Editing an antibody against an excisionase family DNA-binding domain

The target was an excisionase family DNA-binding domain-containing protein from Bacteroidales, possibly just one domain of it: MLNEEVLKIVLNDKTFGQREAATIVGGRGRLFRLVGSGAIRAEKKPANRQNGRWYCNAFDVLKHAALK

The starting binder was an antibody Fv, made of a heavy and a light variable domain: VH: QVQLVESGGGVVQPGRSLRLSCAASGFTFSSYAMHWVRQTPDRGLEWVAIISYNGKFEFYADSVKGRFTISRDNYKNTLYLQMNSLRAEDTAVYFCARDDALDDPGKALGYWGQGTLVTVSS VL: DIQMTQSPSTLSASVGDRVTITCRASQSVSNYLAWYQQKPGKAPKLLIYKASSLQTGVPSRFSGSGSGTEFTLTISGLQPDDFVTYYCLQDGDWLTFGQGTKVEIK

Predicted starting complex, target first:
């Protein structure tokens, strides 16, 4: 049995890229709205570039998974 | 009471620029993503752009990418749309709208302003 | 891009009628479908979100159903204020609006 508090600690140290996060939550548009609202914590590096790499908090992404 | 009021619309020649503003009140502006949506009688409603609650992420419809810039000032509770290289097809009523995904991840654009008209003509 | 096709474009009805408006998505949008009402010269007003959830303050005569690619808005017992235009919006992948349905008095 997985300990929920341990999973939360571990997953808060992990990230998904934009493509993976988008697949998990059900689309790029969904991801942008969840990141836009702060429901998924994310950073873009470099922050001042349109095509910067995304780092989406893994716990937040998995919390909003679109299971089908 | 959530209130959004757009301003800055007007008549401009093609190739010129306009900056739209959207004044927000009645909610914690800095907690919500914001959108611009435009409407014409012949093309209907068209999503234009989104900006994240903290201003770090923006995305644009293909039709305006490279010409329009969405931004926000969370101190002034104001959303902006800088529209450059305007074309006749940009003629529309422009609405700002609050993204309600914070309240419910499945919730759509719940609050809209009354719109500001932009006319691009010679 | 997900295209939304709304039908009919125009609908004639009388006060008290039950009417339905349909939206079809070119790809599945799960239940991320909203319905809006728009009166002339006004901004759209949210009626239904997540396909079937009623927005606060919206009368219960409005209801929504559907999932995946086909969705309906039902108005049970049309009132005088309901003879206006309705739009669907998919928010499953980006935001795409249907072209609208104008409900007119017969």
């Amino acid at each position: 049995m997985l300990n929920e508090e341990v999973l939360k600690i571990v997953l808060n140290d992990k990230t998904f890229g934009q493509r993976e996060a988008a697949t998990i939550v059900g689309g790029r548009g969904r991801l942008f709205r969840l990141v836009g609202s702060g429901a998924i914590r994310a950073e873009k590096k470099p922050a001042n570039r349109q095509n910067g790499r995304w780092y989406c908090n893994a716990f937040d992404v998995l919390k909003h998974a679109a299971l089908k | 009471q959530v209130q959004l009021v757009e301003s800055g619309g007007g008549v401009v020649q093609p190739g010129r620029s306009l900056r739209l503003s959207c004044a927000a009140s009645g909610f914690t502006f800095s907690s919500y993503a914001m959108h611009w949506v435009r409407q014409t009688p012949d093309r209907g409603l068209e999503w234009v752009a989104i900006i994240s609650y903290n201003g770090k992420f923006e995305f644009y419809a293909d039709s305006v990418k490279g010409r329009f810039t969405i931004s926000r000032d969370n101190y002034k509770n104001t959303l902006y749309l800088q529209m450059n290289s305007l074309r006749a097809e940009d003629t529309a009523v422009y609405f700002c709208a609050r993204d309600d995904a914070l309240d419910d991840p499945g919730k759509a654009l719940g609050y809209w302003g009354q719109g500001t008209l932009v006319t691009v003509s010679s | 891009d997900i295209q939304m096709t709304q039908s009919p474009s125009t609908l004639s009805a009388s006060v008290g009628d039950r009417v339905t408006i349909t939206c079809r998505a070119s790809q599945s949008v799960s239940n991320y479908l909203a319905w809006y009402q728009q009166k002339p010269g006004k901004a759209p007003k949210l009626l239904i979100y997540k396909a079937s959830s009623l927005q606060t303050g919206v009368p219960s005569r409005f209801s929504g159903s559907g999932s995946g690619t086909e969705f309906t808005l039902t108005i049970s017992g049309l009132q005088p204020d309901d003879f206006v235009t309705y739009y669907c919006l998919q928010d499953g992948d980006w935001l795409t609006f249907g072209q609208g349905t104008k409900v007119e008095i017969k």

Binder residues are prefixed H: or L: and numbered sequentially along each chain, while target residues have no prefix. Every structure and every effect on binding here was computed, not measured.

The site centred on a helical stretch from Arg28 to Ser37, rich in arginine, with a neighbouring strand surface formed by Ala42, Glu43, Lys44 and Trp54. The heavy chain's second binding loop, CDR-H2, lay across the helix end and the strands, while CDR-H3 and the light chain met the arginines. This design was the first baseline, the best so far against which a trial was compared.

In trial 1, H:Phe57→Tyr + L:Gly92→Asp gave a large loss in predicted affinity. H:Phe57 had rested against Val35, Ala42, Glu43, Lys44 and Trp54, and L:Gly92 had grazed Gly26 and Arg30. The edits added a hydroxyl and a negative charge, but the variant could not be placed reliably on the target, leaving no contacts to explain the loss.

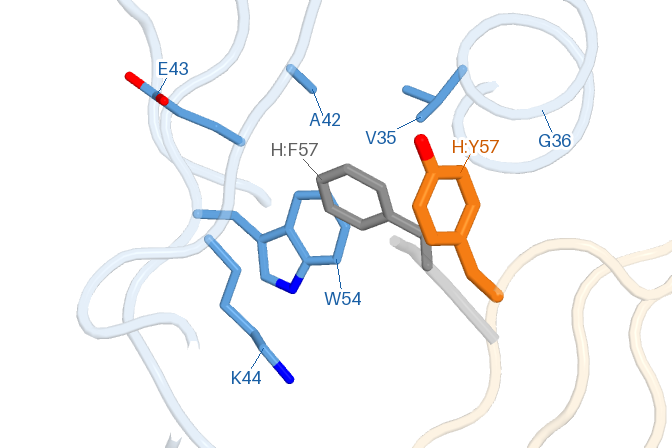
H:Phe57→Tyr beside Val35, Lys44 and Trp54, with the old side chain in gray, the new one in orange and target residues in blue. In every panel, a dashed line is a polar contact in that particular model; the text goes by what most predictions agree on, which may be fewer bonds.

Bearing H:Lys56→Glu + H:Pro105→Tyr + L:Tyr32→Trp, the binder in trial 2 was predicted to bind less strongly. H:Tyr105 kept the proline's backbone hydrogen bond to Arg30 and added packing against Leu34 and His64. L:Trp32 leaned on Arg30 as the tyrosine had, and H:Glu56 only brushed Ala42 and Lys44. These contacts did not account for the decline, though removing proline may have loosened CDR-H3.

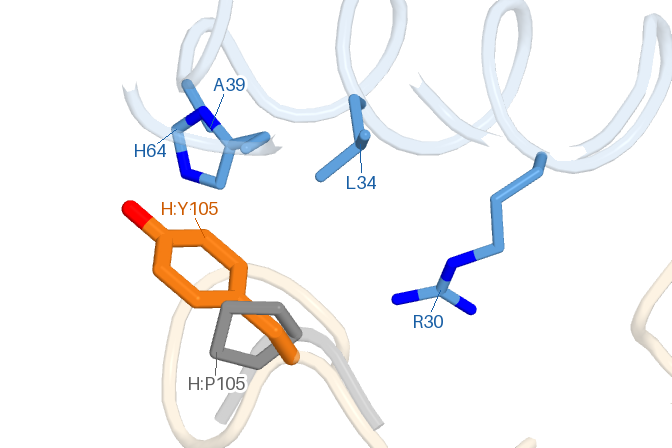
H:Pro105→Tyr with Arg30, Leu34, Ala39 and His64.

With H:Ala33→Asp + H:Ser52→Pro + H:Pro105→Gln, in trial 3, computed affinity fell sharply. No trustworthy pose emerged. The small H:Ala33 and H:Ser52 had both sat against Gly36, and a glycine lets a partner come very close. Burying a charge or imposing a proline there may have been costly, but H:Pro105, which had bonded to Arg30, changed too.

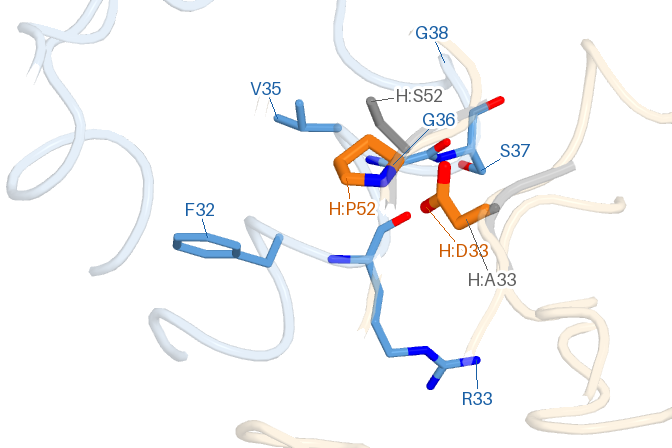
H:Ala33→Asp and H:Ser52→Pro around Gly36 and Ser37, with the variant laid onto the baseline's pose.

In trial 4, H:Glu58→Gln + L:Tyr32→Arg + L:Asp91→Leu appeared beneficial to predicted binding, and all three edits entered the baseline. The contacts made this a surprise. L:Asp91 had formed a salt bridge with Arg33, which the leucine hardly reached, and L:Arg32 packed against Arg30 despite their like charges. H:Gln58 lost the glutamate's faint contact with Phe32 and Lys44. Elsewhere, H:Phe59 gained packing on Trp54 and H:Pro105 lost its bond to Arg30. Arg33 may simply have had enough acidic company in H:Asp99, but no single edit could be credited.

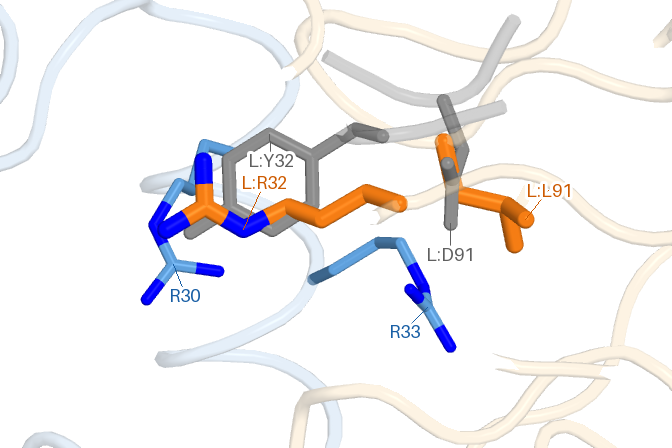
L:Tyr32→Arg and L:Asp91→Leu with Arg30 and Arg33.

The H:Ser31→Asp + H:Phe57→Tyr variant of trial 5 was predicted to be neither stronger nor weaker, so the baseline stayed. H:Tyr57 hydrogen-bonded to the backbone of Lys44 and still packed against Lys44 and Trp54, but gave up Val35, Ala42 and Glu43. H:Asp31 just reached Ser37, where the serine had made no lasting contact. The tyrosine seemed to trade breadth of packing for a polar bond.

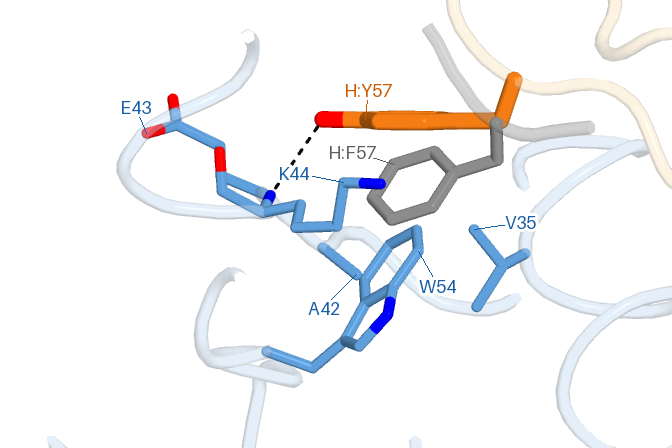
H:Phe57→Tyr with Val35, Ala42, Glu43, Lys44 and Trp54.

In trial 6, H:Phe57→Tyr + H:Ala101→Pro brought a loss in modelled affinity. The tyrosine made the same trade as before, while H:Pro101 gave up the alanine's light touch on Arg33 and Ser37. Since the tyrosine had been tolerated in trial 5, the proline was the likelier cause, perhaps because it constrained the CDR-H3 backbone.

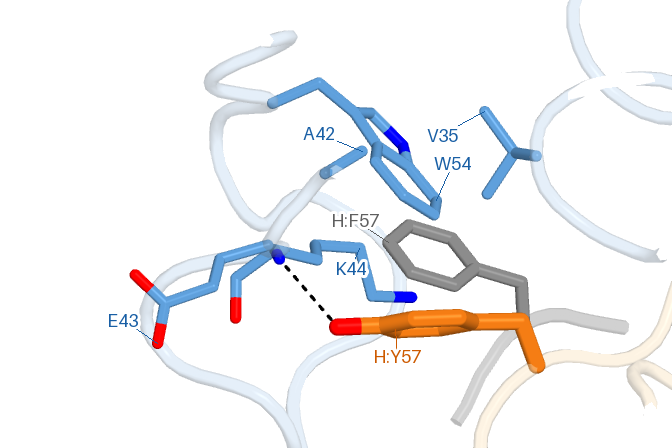
H:Phe57→Tyr against Val35 and the strand residues Ala42, Glu43, Lys44 and Trp54.

Carrying H:Ala33→His + H:Lys107→Tyr + L:Gly92→Asp, the binder in trial 7 was expected to bind far less strongly. Its position on the target was too uncertain to read contacts from. H:Lys107 had bonded to Arg33 through its backbone, and H:Ala33 had fitted against Gly36. Both replacements of that alanine had now come with a lost pose, suggesting a tight space, although neither was tested alone.

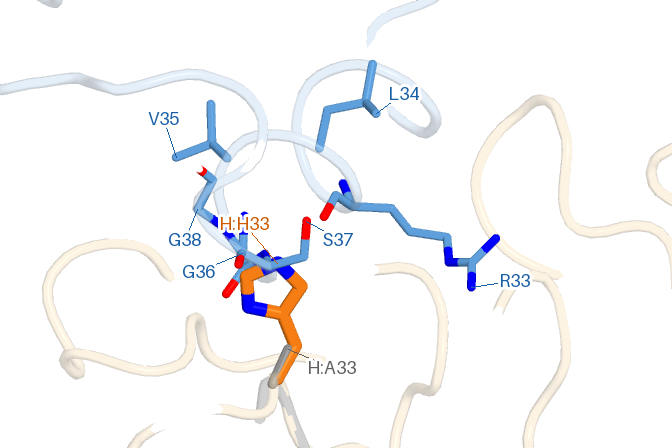
H:Ala33→His beside the target stretch from Arg33 to Gly38, with the variant laid onto the baseline's pose.

With H:Tyr53→Leu + L:Gly92→Ser, in trial 8, predicted affinity fell. H:Leu53 preserved the backbone-to-backbone hydrogen bond with Gly36 and the packing on Ser37, but no longer covered Gly38. L:Ser92 merely skimmed Arg30. A flat ring may suit the glycine-rich end of the helix better than a branched side chain, though the serine could have contributed.

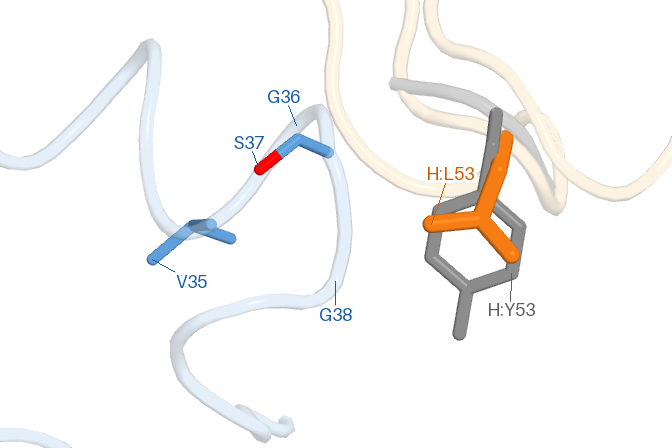
H:Tyr53→Leu with Val35, Gly36, Ser37 and Gly38.

In trial 9, H:Phe59→Tyr + L:Gly92→Glu appeared detrimental to binding in the model. H:Tyr59 stayed against Phe32 but lost Trp54, and nearby H:Ile50 picked up contact with Phe32. L:Glu92, like the glycine, only grazed Gly26 and Arg30, while its neighbour L:Asp93 came away from Gly27. Neither new polar group found a bonding partner, which may explain the decline.

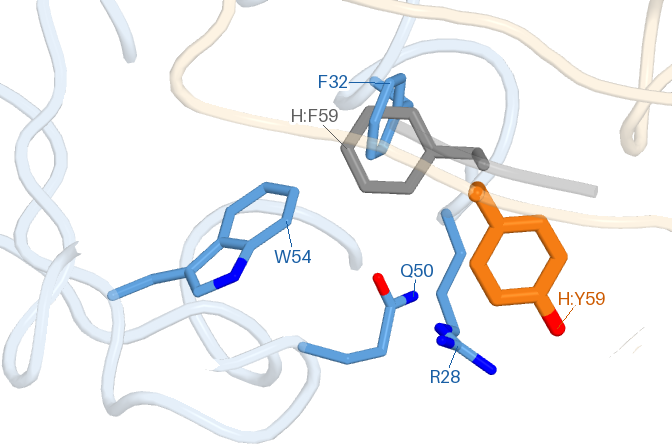
H:Phe59→Tyr with Arg28, Phe32, Gln50 and Trp54.

The H:Ser52→Trp + L:Arg32→Glu variant of trial 10 was the weaker predicted binder. Locally, both edits looked attractive: L:Glu32 replaced a like-charge pairing with a salt bridge to Arg30, and H:Trp52 extended from Gly36 onto Phe32 and Val35, hydrogen-bonding to the Phe32 backbone. However, H:Ala33 lost Gly36, H:Tyr53 slid from Ser37 to Gly36, and H:Phe57 shifted from Val35 to Phe32. The bulky tryptophan may have won its contacts by displacing its neighbours.

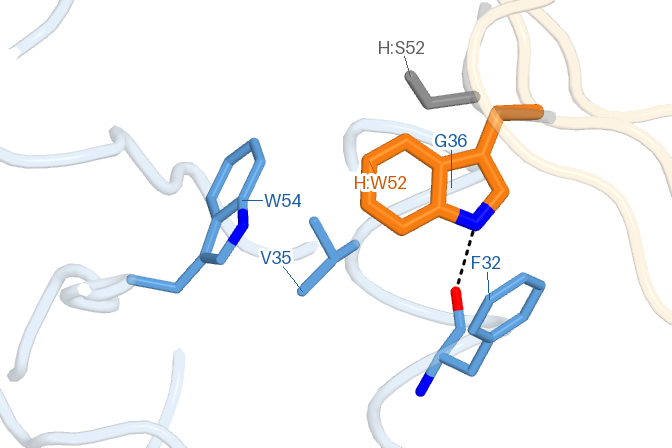
H:Ser52→Trp with Phe32, Val35, Gly36 and Trp54.

In trial 11, L:Leu91→Phe + L:Leu95→Phe lowered the computed affinity. Aromatic rings can stack on arginine, but L:Phe91 remained only marginally in touch with Arg33, and L:Phe95 packed against it as the leucine had. Meanwhile H:Ile50 lost its own contact with Arg33, hinting that the larger rings crowded the space around it.

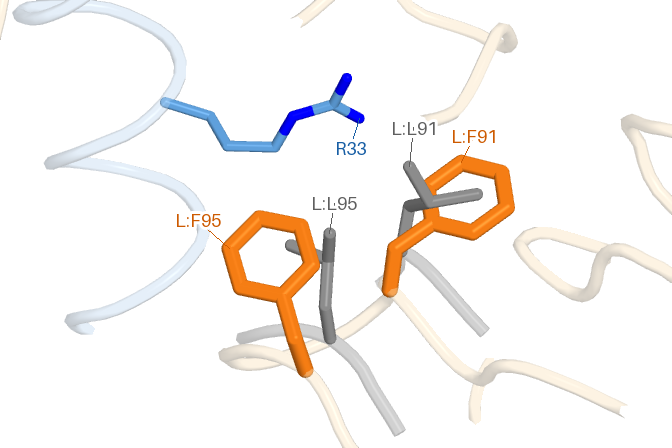
L:Leu91→Phe and L:Leu95→Phe around Arg33.

Bearing H:Phe59→Ala + L:Gly92→Asp, the binder in trial 12 was predicted to bind more strongly, and became the baseline. L:Asp92 formed a salt bridge with Lys68, the target's C-terminal residue, which neither serine nor glutamate had done. H:Ala59 let go of Trp54 but still met Phe32, while H:Ile50 gained packing on Phe32 and L:Leu91 on Arg33. The smaller side chain may have let the surfaces settle together. The same aspartate had been in the poorly placed variants of trials 1 and 7, so any benefit apparently depended on the accompanying residues.

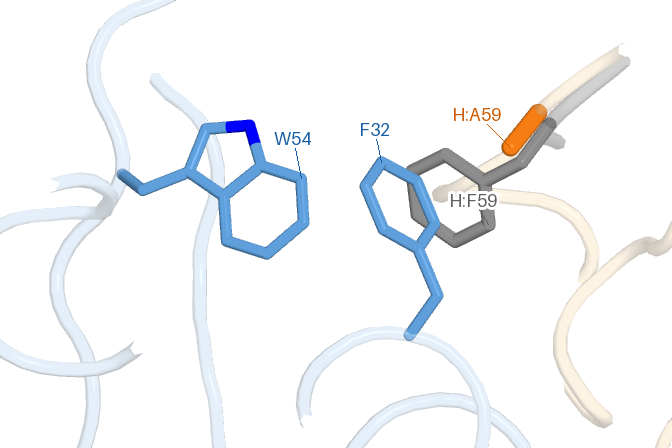
H:Phe59→Ala with Phe32 and Trp54.

With H:Ala101→Val + H:Lys107→Glu, in trial 13, predicted affinity rose, and both edits were carried forward. H:Lys107 had held a positive charge near the target's arginines, bonding to Arg33 through its backbone. The glutamate instead formed salt bridges with Arg30 and Arg33. H:Val101 turned the alanine's glancing contact with Arg33 and Ser37 into real packing, and L:Leu91 gained a backbone hydrogen bond to Arg33. Better charge matching and a snugger fit probably helped, though their shares could not be separated.

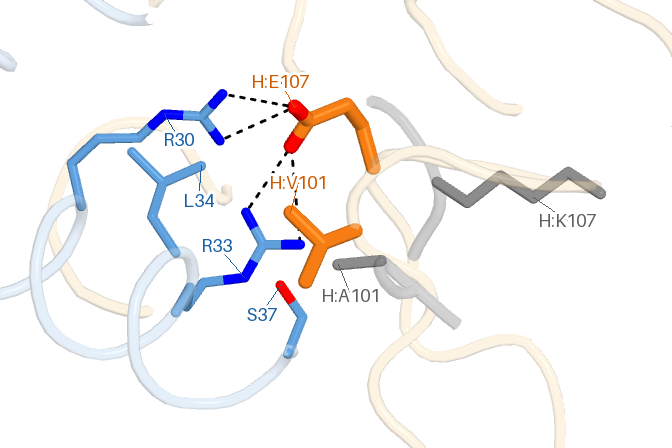
H:Ala101→Val and H:Lys107→Glu with Arg30, Arg33, Leu34 and Ser37.

In trial 14, H:Tyr53→His + L:Leu91→Ile appeared inconsequential for predicted binding, and neither was kept. H:His53 retained the backbone bond with Gly36 and packed on Gly36 and Ser37 in place of Gly38. L:Ile91 reproduced the leucine's packing and backbone bond with Arg33. Swapping one flat ring for another, and one branched hydrocarbon for another, seemed to preserve what mattered.

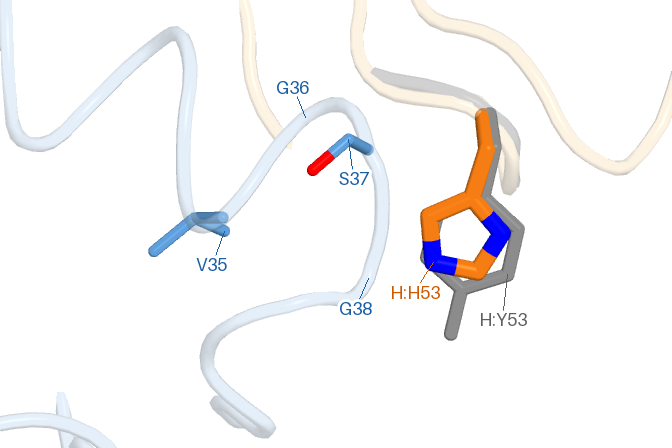
H:Tyr53→His with Val35, Gly36, Ser37 and Gly38.

The H:Tyr53→Gln + H:Leu102→Asn + L:Trp94→His variant of trial 15 was by far the weaker binder in the model. H:Gln53 kept the backbone bond with Gly36 but lost the packing on Gly38. H:Asn102 dropped the leucine's slight contact with Ala39 and His64. L:Trp94 had covered Arg28, Gly29 and Phe32, whereas the histidine only brushed the first two. Stripping packing surface from several places at once probably caused the drop.

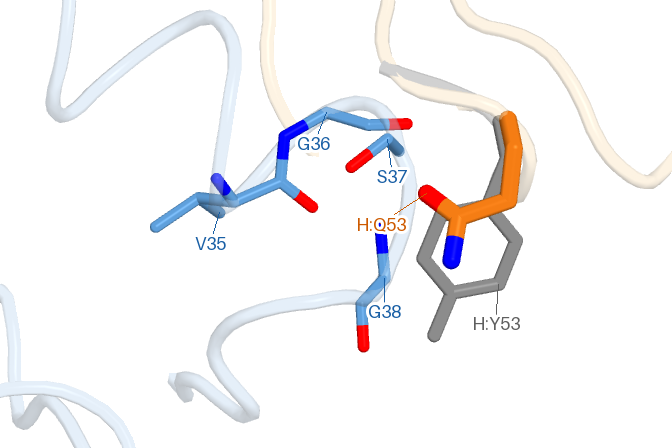
H:Tyr53→Gln with Val35, Gly36, Ser37 and Gly38.

In trial 16, H:Tyr32→Leu + H:Gln58→Arg + H:Val101→Glu produced a large loss in expected affinity. H:Leu32 grazed Gly36 as the tyrosine had, and H:Arg58 gained a backbone hydrogen bond to Gln50. H:Glu101 lost the valine's packing and hardly touched Ser37. H:Glu107 also lost its salt bridges with Arg30 and Arg33, for which new contacts from H:Pro105, H:Gly106 and L:Leu95 evidently did not compensate. Another acid in CDR-H3 may have rearranged the loop by repelling those already there.

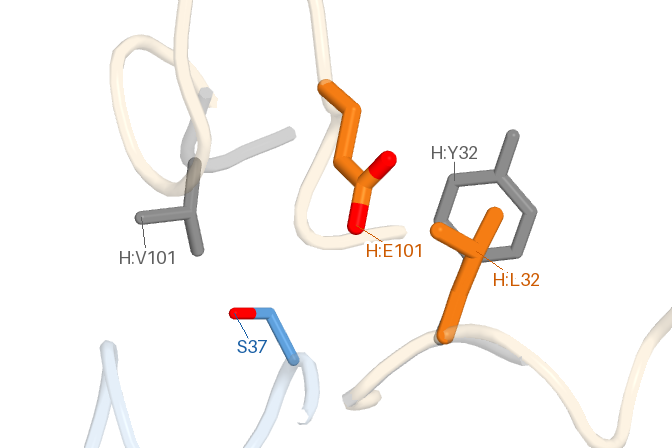
H:Val101→Glu and H:Tyr32→Leu with Ser37, the old binder laid onto the new pose.

The best design overall came from trial 13 and carried H:Glu58→Gln + H:Phe59→Ala + H:Ala101→Val + H:Lys107→Glu + L:Tyr32→Arg + L:Asp91→Leu + L:Gly92→Asp. It had a confidently modelled interface and was predicted to bind far better than the start: VH: QVQLVESGGGVVQPGRSLRLSCAASGFTFSSYAMHWVRQTPDRGLEWVAIISYNGKFQAYADSVKGRFTISRDNYKNTLYLQMNSLRAEDTAVYFCARDDVLDDPGEALGYWGQGTLVTVSS VL: DIQMTQSPSTLSASVGDRVTITCRASQSVSNRLAWYQQKPGKAPKLLIYKASSLQTGVPSRFSGSGSGTEFTLTISGLQPDDFVTYYCLQLDDWLTFGQGTKVEIK

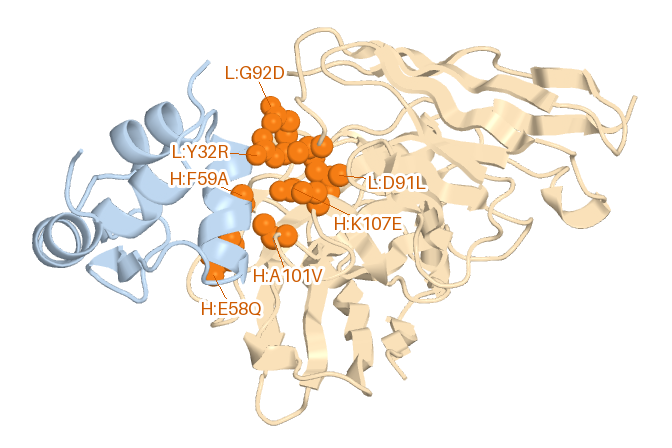
The whole final complex, with the target pale blue, the binder pale orange and side chains that differ from the start as orange spheres.

The predictions favored a binder that met Arg33 with both charge and packing: acids at H:99 and H:107, the latter also reaching Arg30, and modest hydrophobic side chains at H:50, H:101 and L:91. Aspartate at L:92 could pair with Lys68 in the right setting. Around Gly36, they favored small residues at H:33 and H:52 and a flat ring at H:53. Phenylalanine at H:57 covered the strand surface, tryptophan at L:94 covered Arg28, Gly29 and Phe32, and alanine sufficed at H:59.

Because edits always came in groups, these preferences remain inferences. The predictions argued against bulk near Gly36, larger rings crowding Arg33, proline or glutamate at H:101, and exchanging broad packing residues for smaller polar ones. Even on this positively charged site, added acid was no guarantee of a gain: the favored designs placed it where it found a partner and left the surrounding fit intact.